Side chains at the interface of a minibinder and maleylacetoacetate isomerase

The target is a bacterial maleylacetoacetate isomerase, with the sequence: MNQGTRQDLTLYHYWRSSSSWRVRWGLKIKGVSWHDVPVNLLADAQKSPDYLKVNPVGFVPAVEIHGRCFGESLAILEWLEETHPTPPLLPKDPLDRMEVRQLMFQIACNTQPVQNLSVMRMHSPDKDEQHKWARHWITAGLAGYETLLEHGHPGKFSFGDHVTMADLCLVPQIYNARRFNVDVAKWPLLDAIGLRCMELPECKAAHPDKQPGAQLLA

The starting design is a minibinder of 70 residues: ELERKLERFERRLERLLRKMERNRRNGDTSGEADLEAEKSSLENMIFILKVAILRQAEKDSGGDDDSGSD

Predicted complex (target, then binder):
């Protein structure tokens, strides 16, 4: 199983990207180090010819592993689970795995994509209208997530008492909700999970504020 | 609203406990781990909702304003 150097992993990411945080947090939980390459989305660095050689669709995050490049945060997390199964980020039972993935996809498929900068700019050139758009879809997405928790098996976290890929998707979305002034306390189950995750060392280490290019407030 | 949601979860827990009692009387242990997991999840959700209701009641009563925001 262990095939030699794992230090060949390069992570292309933006400090405040929700999907970048998912991958950083997964890597921290698995104890996998990486070579850090910031991609400044505000400078459109994801559209540069050099970056398009890494990810031809122009999104972050992406990884380079043994000379091969891959995008899509969830694909990267699945690879990470397959190659570094301990500690697990998915349960063993196939129906439980489906419950976790349903929660993941509520964020990754139904909520986060409509908050991408390109989508907000297509909606309106006006920042206030972009923010109203983001607040609306974040609210709808988190309400859906809370409903899924109510019909699922949450514990300390989204599924039981151990962090899963569901939490890795949820927590960055909660961070975005707060950035857009959405009151997360409306959803007490996911709010409690998010607060508990923010106490975890690996979540803190992956936090946007700890990353290259972060603009920290005084 | 949070109180109605809490009532629903309390009724779900009550039904679950009755099902677990029936299974025990019948000597049926085949699904016990799954039912215990569901019980644990419901108890956790009920606790979180009770805390949220208490915090909302404190907010509605005009509790201490500790922010520098107006």

The site on the target combines helix and loop. One helix carries the acidic E146 and E150 and leads into a loop containing H153, P154 and G155. Another offers a nonpolar patch made of P188, L189 and A192. Every residue numbered above 70 belongs to the target, and every substitution is made in the binder.

The binder meets this site with two helices. On the first, L2 rests against target P188, while K5, F9 and R12 gather around target E150. On the second, S41 and N44 hydrogen-bond to the backbone of the target loop, and M45, I48 and A52 cover the nonpolar patch.

Each round alters the baseline, meaning the best design so far, and is compared with it. All structures and outcomes described here are computed predictions, and none has been tested by experiment.

Round 1 makes the substitution F9→E, and the modelled interface deteriorates sharply. The ring of F9 lies against target E150 in the baseline, whereas the variant cannot be placed on the target with confidence. Glutamate removes a broad packing surface and would set one negative charge beside another, either of which could explain the loss. F9 stays.

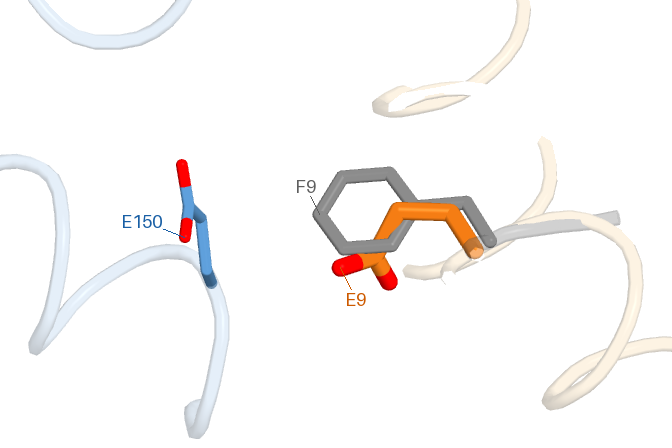
F9→E is laid onto the baseline pose beside target E150, with the old side chain in gray, the new one in orange and the target in blue. Throughout, dashed lines are the polar contacts of just the one model drawn; the description keeps to bonds found in a majority of the models.

In round 2, R12→Y is predicted to destabilize the complex greatly. R12 donates a hydrogen bond to the backbone of target E150, and with tyrosine no reliable bound arrangement emerges. Tyrosine can also donate a hydrogen bond, but its rigid ring probably cannot follow the path of the long, flexible arginine. The baseline is unchanged.

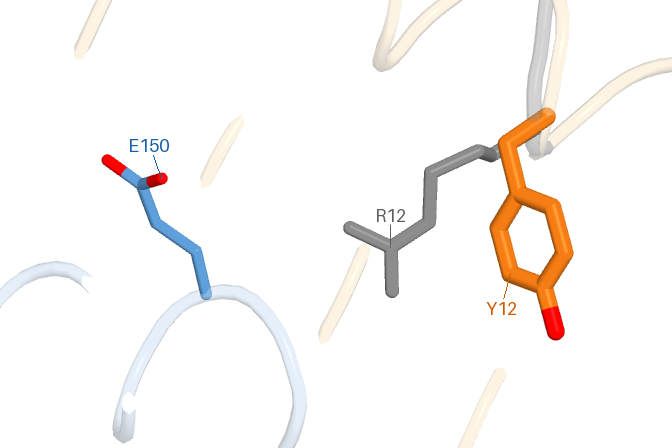
R12→Y is overlaid on the baseline pose, next to target E150.

Round 3 pairs R8→H with M45→Q, and the modelled interface becomes far worse. R8 has no lasting contact with the target, but M45 nestles against target P154 and L189. The position of the variant is uncertain. A polar amide in place of methionine on this nonpolar surface is the likelier cause, although the two effects cannot be separated. Both substitutions are dropped.

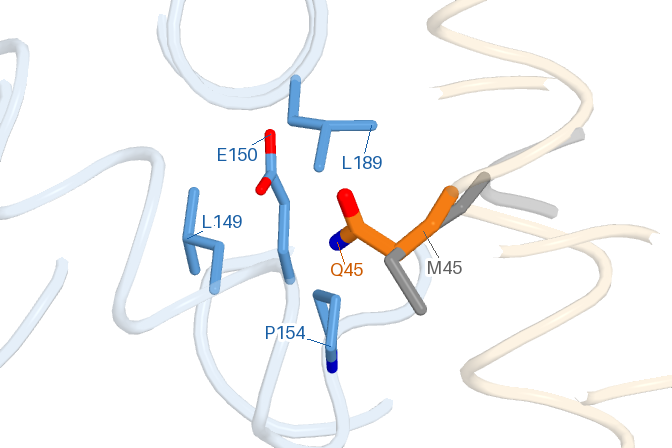
M45→Q is superimposed on the baseline pose among target L149, E150, P154 and L189.

L2→M and S41→E come together in round 4, and are predicted to destabilize the complex severely. In the baseline, L2 touches target P188, while S41 fits against target H153 and P154 and hydrogen-bonds to the P154 backbone. The variant finds no convincing way to dock. Glutamate is larger than serine and cannot ordinarily donate a hydrogen bond, so it may suit this close approach poorly, but L2→M could share the blame. Neither is kept.

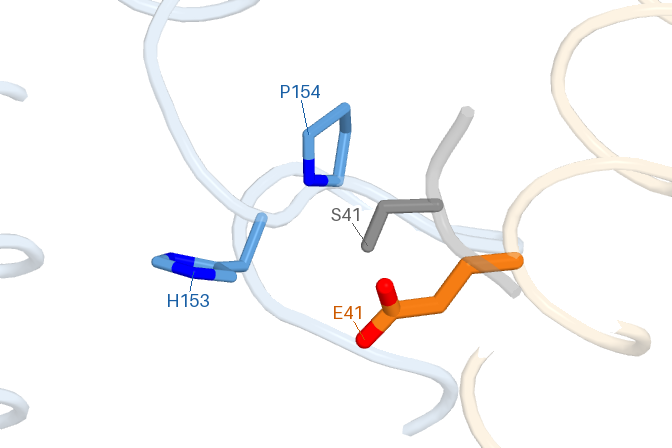
S41→E is shown with target H153 and P154.

Round 5 introduces D34→R, and the modelled interface improves. D34, on the second helix, has no steady partner on the target, whereas R34 forms a salt bridge with target D96. The longer side chain and reversed charge appear to turn an idle position into one that complements a nearby acid. R34 enters the baseline.

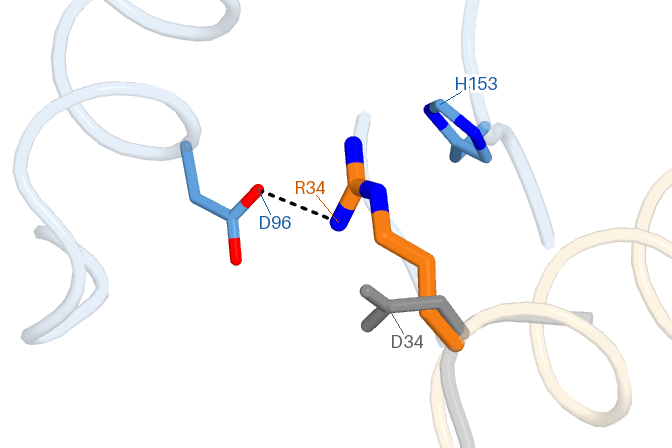
D34→R is shown with target D96 and H153.

Round 6 combines A37→Q with I48→V, a pair predicted to stabilize the complex. A37 makes no regular contact, but Q37 reaches target H153. V48, though smaller than isoleucine, still covers target P188, L189 and A192. Binder S41 also gains a hydrogen bond to the H153 backbone, which suggests that the helix settles more snugly against the loop. Neither substitution can be credited alone, and both are carried forward.

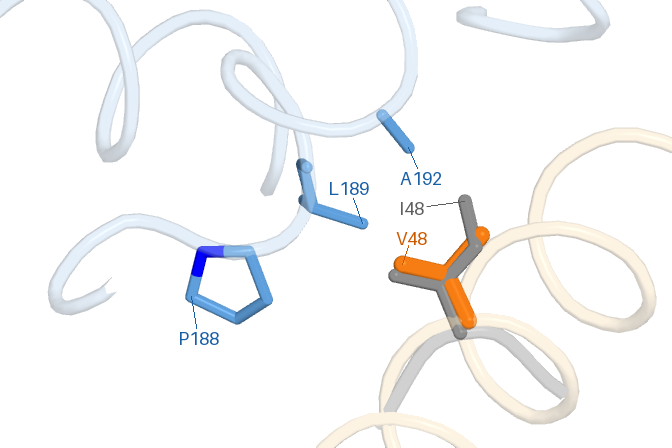
I48→V is shown against target P188, L189 and A192.

With R34→N and A52→R in round 7, the modelled interface deteriorates greatly. In the current baseline R34 forms salt bridges with target D93 as well as D96, and N34 holds on to neither. R52 keeps alanine's contact with target P188, and adds a hydrogen bond to the backbone of target A185 and a salt bridge with target D191. Binder L49 also settles against P188. These gains apparently fail to repay the loss at position 34, though R52 may carry a cost of its own. New contacts do not guarantee a better design, and the baseline stands.

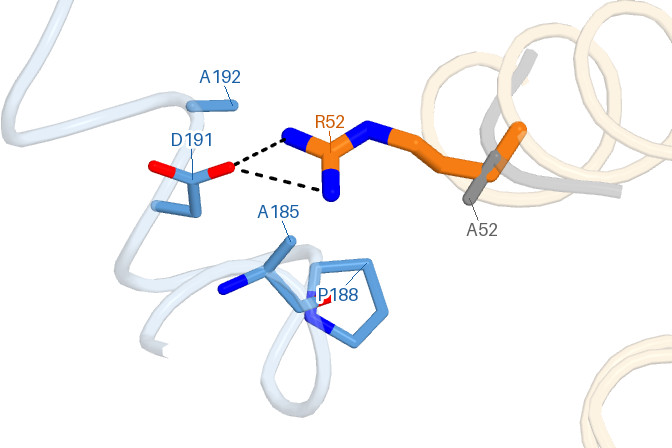
A52→R is shown among target A185, P188, D191 and A192.

Round 8 tries Q37→E and S41→V, and the prediction is a much less stable complex. E37 only grazes target H153, where glutamine packed against it. V41 still touches H153 but has no hydroxyl, and gives up serine's hydrogen bonds to the H153 and P154 backbone along with the packing against P154. Farther away, R34 loses its salt bridges to target D93 and D96, and V48 parts from target A192. A poor fit at the loop seems to spread along the helix. The pair is discarded.

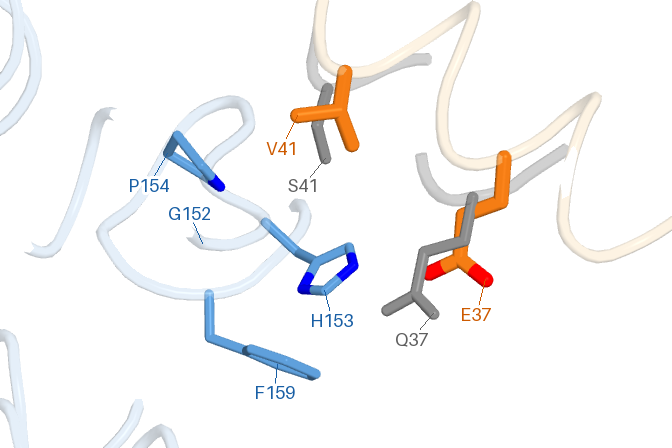
S41→V and Q37→E are shown with target G152, H153, P154 and F159.

In round 9, K5→R and L49→M together improve the modelled interface. K5 lies against target E150 and forms a salt bridge with it. R5 keeps that bridge, and also packs and pairs with target E146, plausibly because its broad guanidinium group can span neighboring acids. Meanwhile the flexible M49 rests on target P188, which L49 only brushed. Either change or both may supply the gain, and both join the baseline.

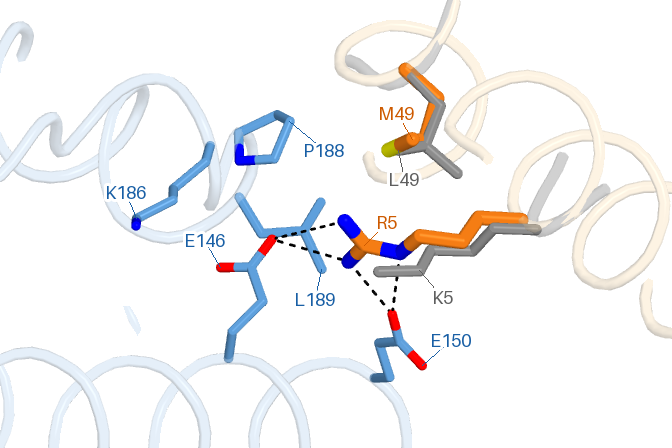
K5→R and L49→M are shown with target E146, E150, K186, P188 and L189.

Round 10 makes R5→A and V48→W, which are predicted to destabilize the complex heavily. Alanine cannot reproduce the salt bridges from R5 to target E146 and E150, and tryptophan is probably too bulky for valine's place against target P188, L189 and A192. The variant has no trustworthy bound structure, so both explanations remain inferences. R5 and V48 are retained.

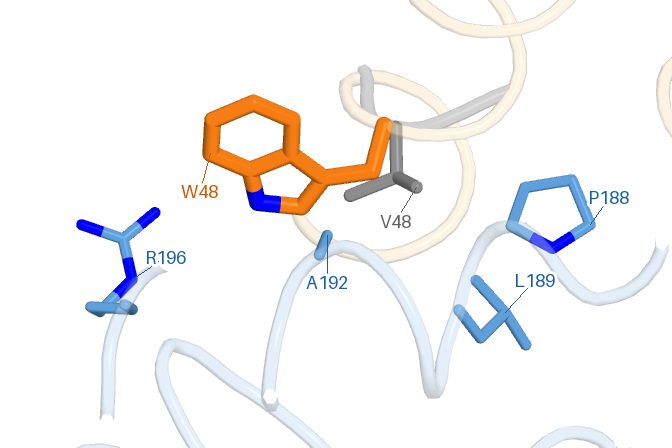
V48→W is laid onto the baseline pose near target P188, L189, A192 and R196.

E14→R and L35→A, in round 11, leave the modelled interface essentially unchanged. Neither position engages the target steadily before or after, which presumably explains why a charge reversal and a shortened side chain pass with so little effect. With nothing gained, the baseline remains as it is.

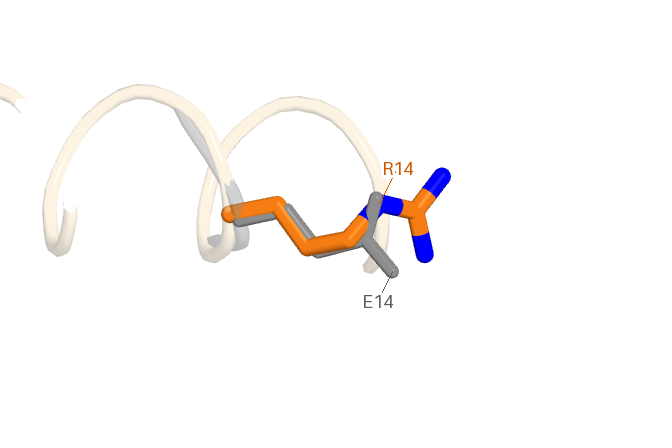
E14→R is shown with no target residue near enough to be drawn.

Round 12 brings E38→A and S41→F, and the modelled interface deteriorates steeply. E38 only skims target H153, whereas S41 sits against H153 and P154 and bonds to their backbone. The variant cannot be docked with any certainty. A phenyl ring needs much more room than serine and offers no hydroxyl, so position 41 is the natural suspect. Glutamate, valine and phenylalanine here have all accompanied large losses, though always alongside another substitution. This pair is set aside.

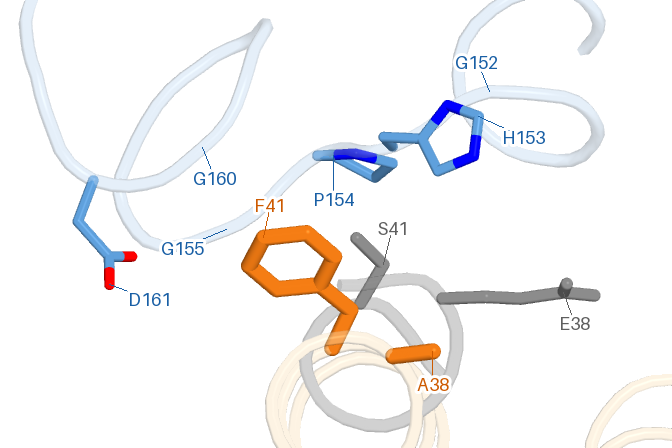
S41→F and E38→A are shown with target G152, H153, P154, G155, G160 and D161.

In round 13, R5→L with N44→E is predicted to destabilize the complex markedly. L5 touches target E150 but cannot form arginine's salt bridges. E44 gives up asparagine's hydrogen bond to the backbone of target G155, lying against G155 and K156 and pairing with target R196. The binder also shifts. Its S40 and S41 gain hydrogen bonds to target D161 and M45 meets G155, but R12 loses the E150 backbone, R34 loses D93 and Q37 loses H153. The new arrangement seems a poor trade for the old one, and neither substitution is adopted.

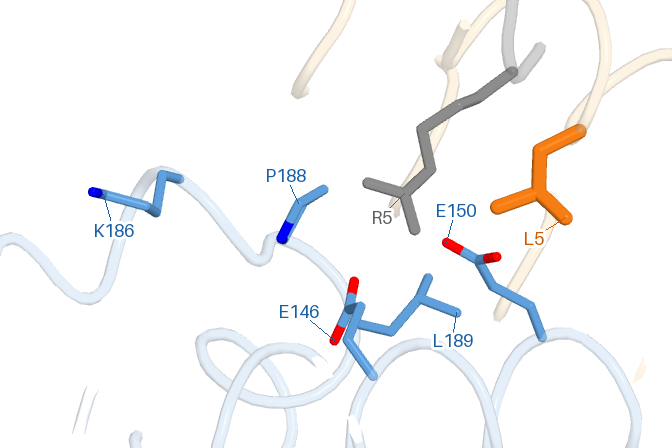
R5→L is shown with target E146, E150, K186, P188 and L189.

Round 14 makes R5→D alone, and the modelled interface is far poorer. Where R5 pairs with target E146 and E150, aspartate would present a like charge, and no dependable placement of the binder results. Repulsion probably adds to the loss of the salt bridges. R5 stays.

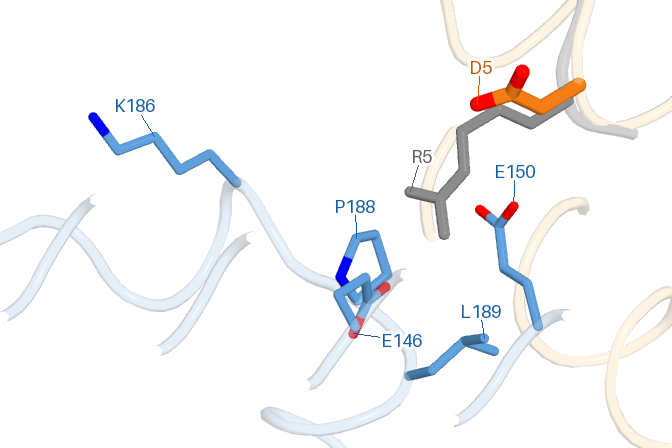
R5→D is overlaid on the baseline pose near target E146, E150, K186, P188 and L189.

R55→Y, in round 15, is predicted to destabilize the complex strongly. Neither arginine nor tyrosine at this position holds a steady contact with the target, yet the binder moves and R5 no longer packs against target E146. The contacts at position 55 do not explain this result. The baseline keeps R55.

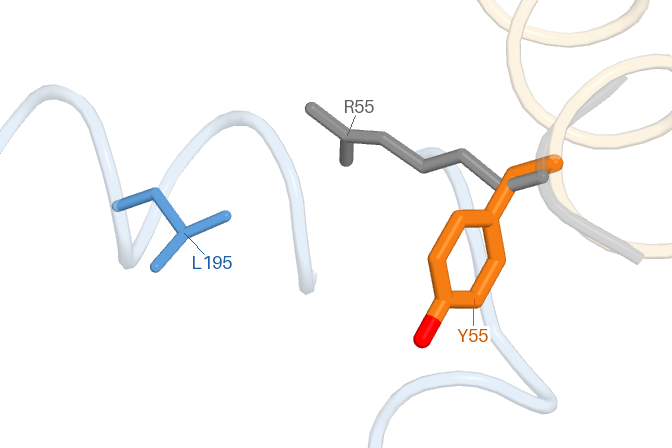
R55→Y is shown with target L195.

Round 16 makes R5→A by itself, and the modelled interface deteriorates severely. A5 scarcely reaches target E150, and the salt bridges to E146 and E150 are gone. Binder M49 gains a contact with target L189, which evidently does not compensate. Removing the arginine side chain is thus enough for a large predicted loss, without an added negative charge or a tryptophan at position 48. The substitution is not kept.

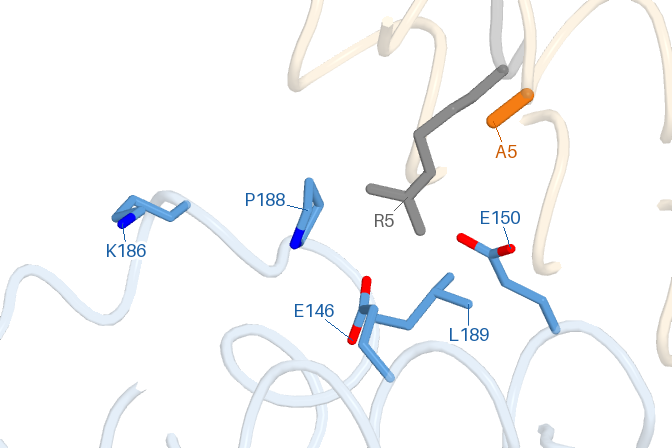
R5→A is shown with target E146, E150, K186, P188 and L189.

The best design overall is the baseline from round 9, which carries K5→R, D34→R, A37→Q, I48→V and L49→M. Its modelled interface is far better than that of the starting design and is predicted with confidence.

Its sequence is: ELERRLERFERRLERLLRKMERNRRNGDTSGEARLEQEKSSLENMIFVMKVAILRQAEKDSGGDDDSGSD

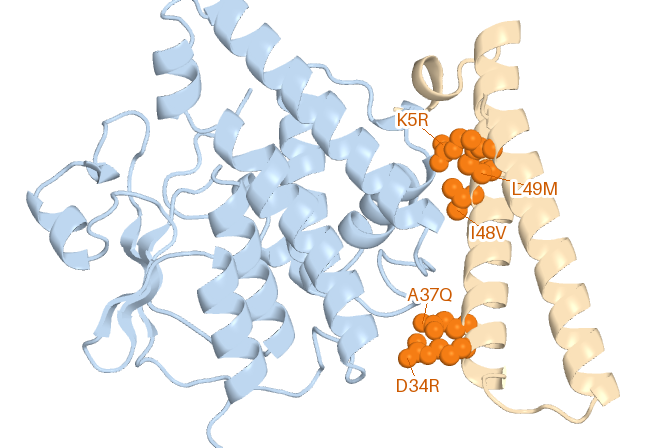
The whole final complex is shown with the target in pale blue, the binder in pale orange and the side chains that differ from the start as orange spheres.

Against this target, the predictions favor long, positively charged side chains facing the acidic patches, with binder R5 at target E146 and E150, and binder R34 at target D93 and D96. Single substitutions support both positions. Around E150, they also favor the aromatic ring of F9 and the backbone hydrogen bond from R12.

Along the target loop from H153 to G155, the preference is for neutral polar side chains: Q37 for packing, a small S41 for close hydrogen bonds to the backbone, and N44 for the bond to G155. Over target P188, L189 and A192, it is for nonpolar side chains of small to moderate size, supplied by L2, M45, V48, M49 and A52. The evidence for these two regions comes from paired substitutions, so it is less certain for any one residue.

The predictions argue against acids at binder positions 5 and 9 or facing the loop, against losing the positive charge at 5 or 34, and against bulky rings at 41 and 48 or a polar residue at 45. Positions 14 and 35 tolerate the changes tried, but R55 is best left in place, even though it has no steady contact with the target.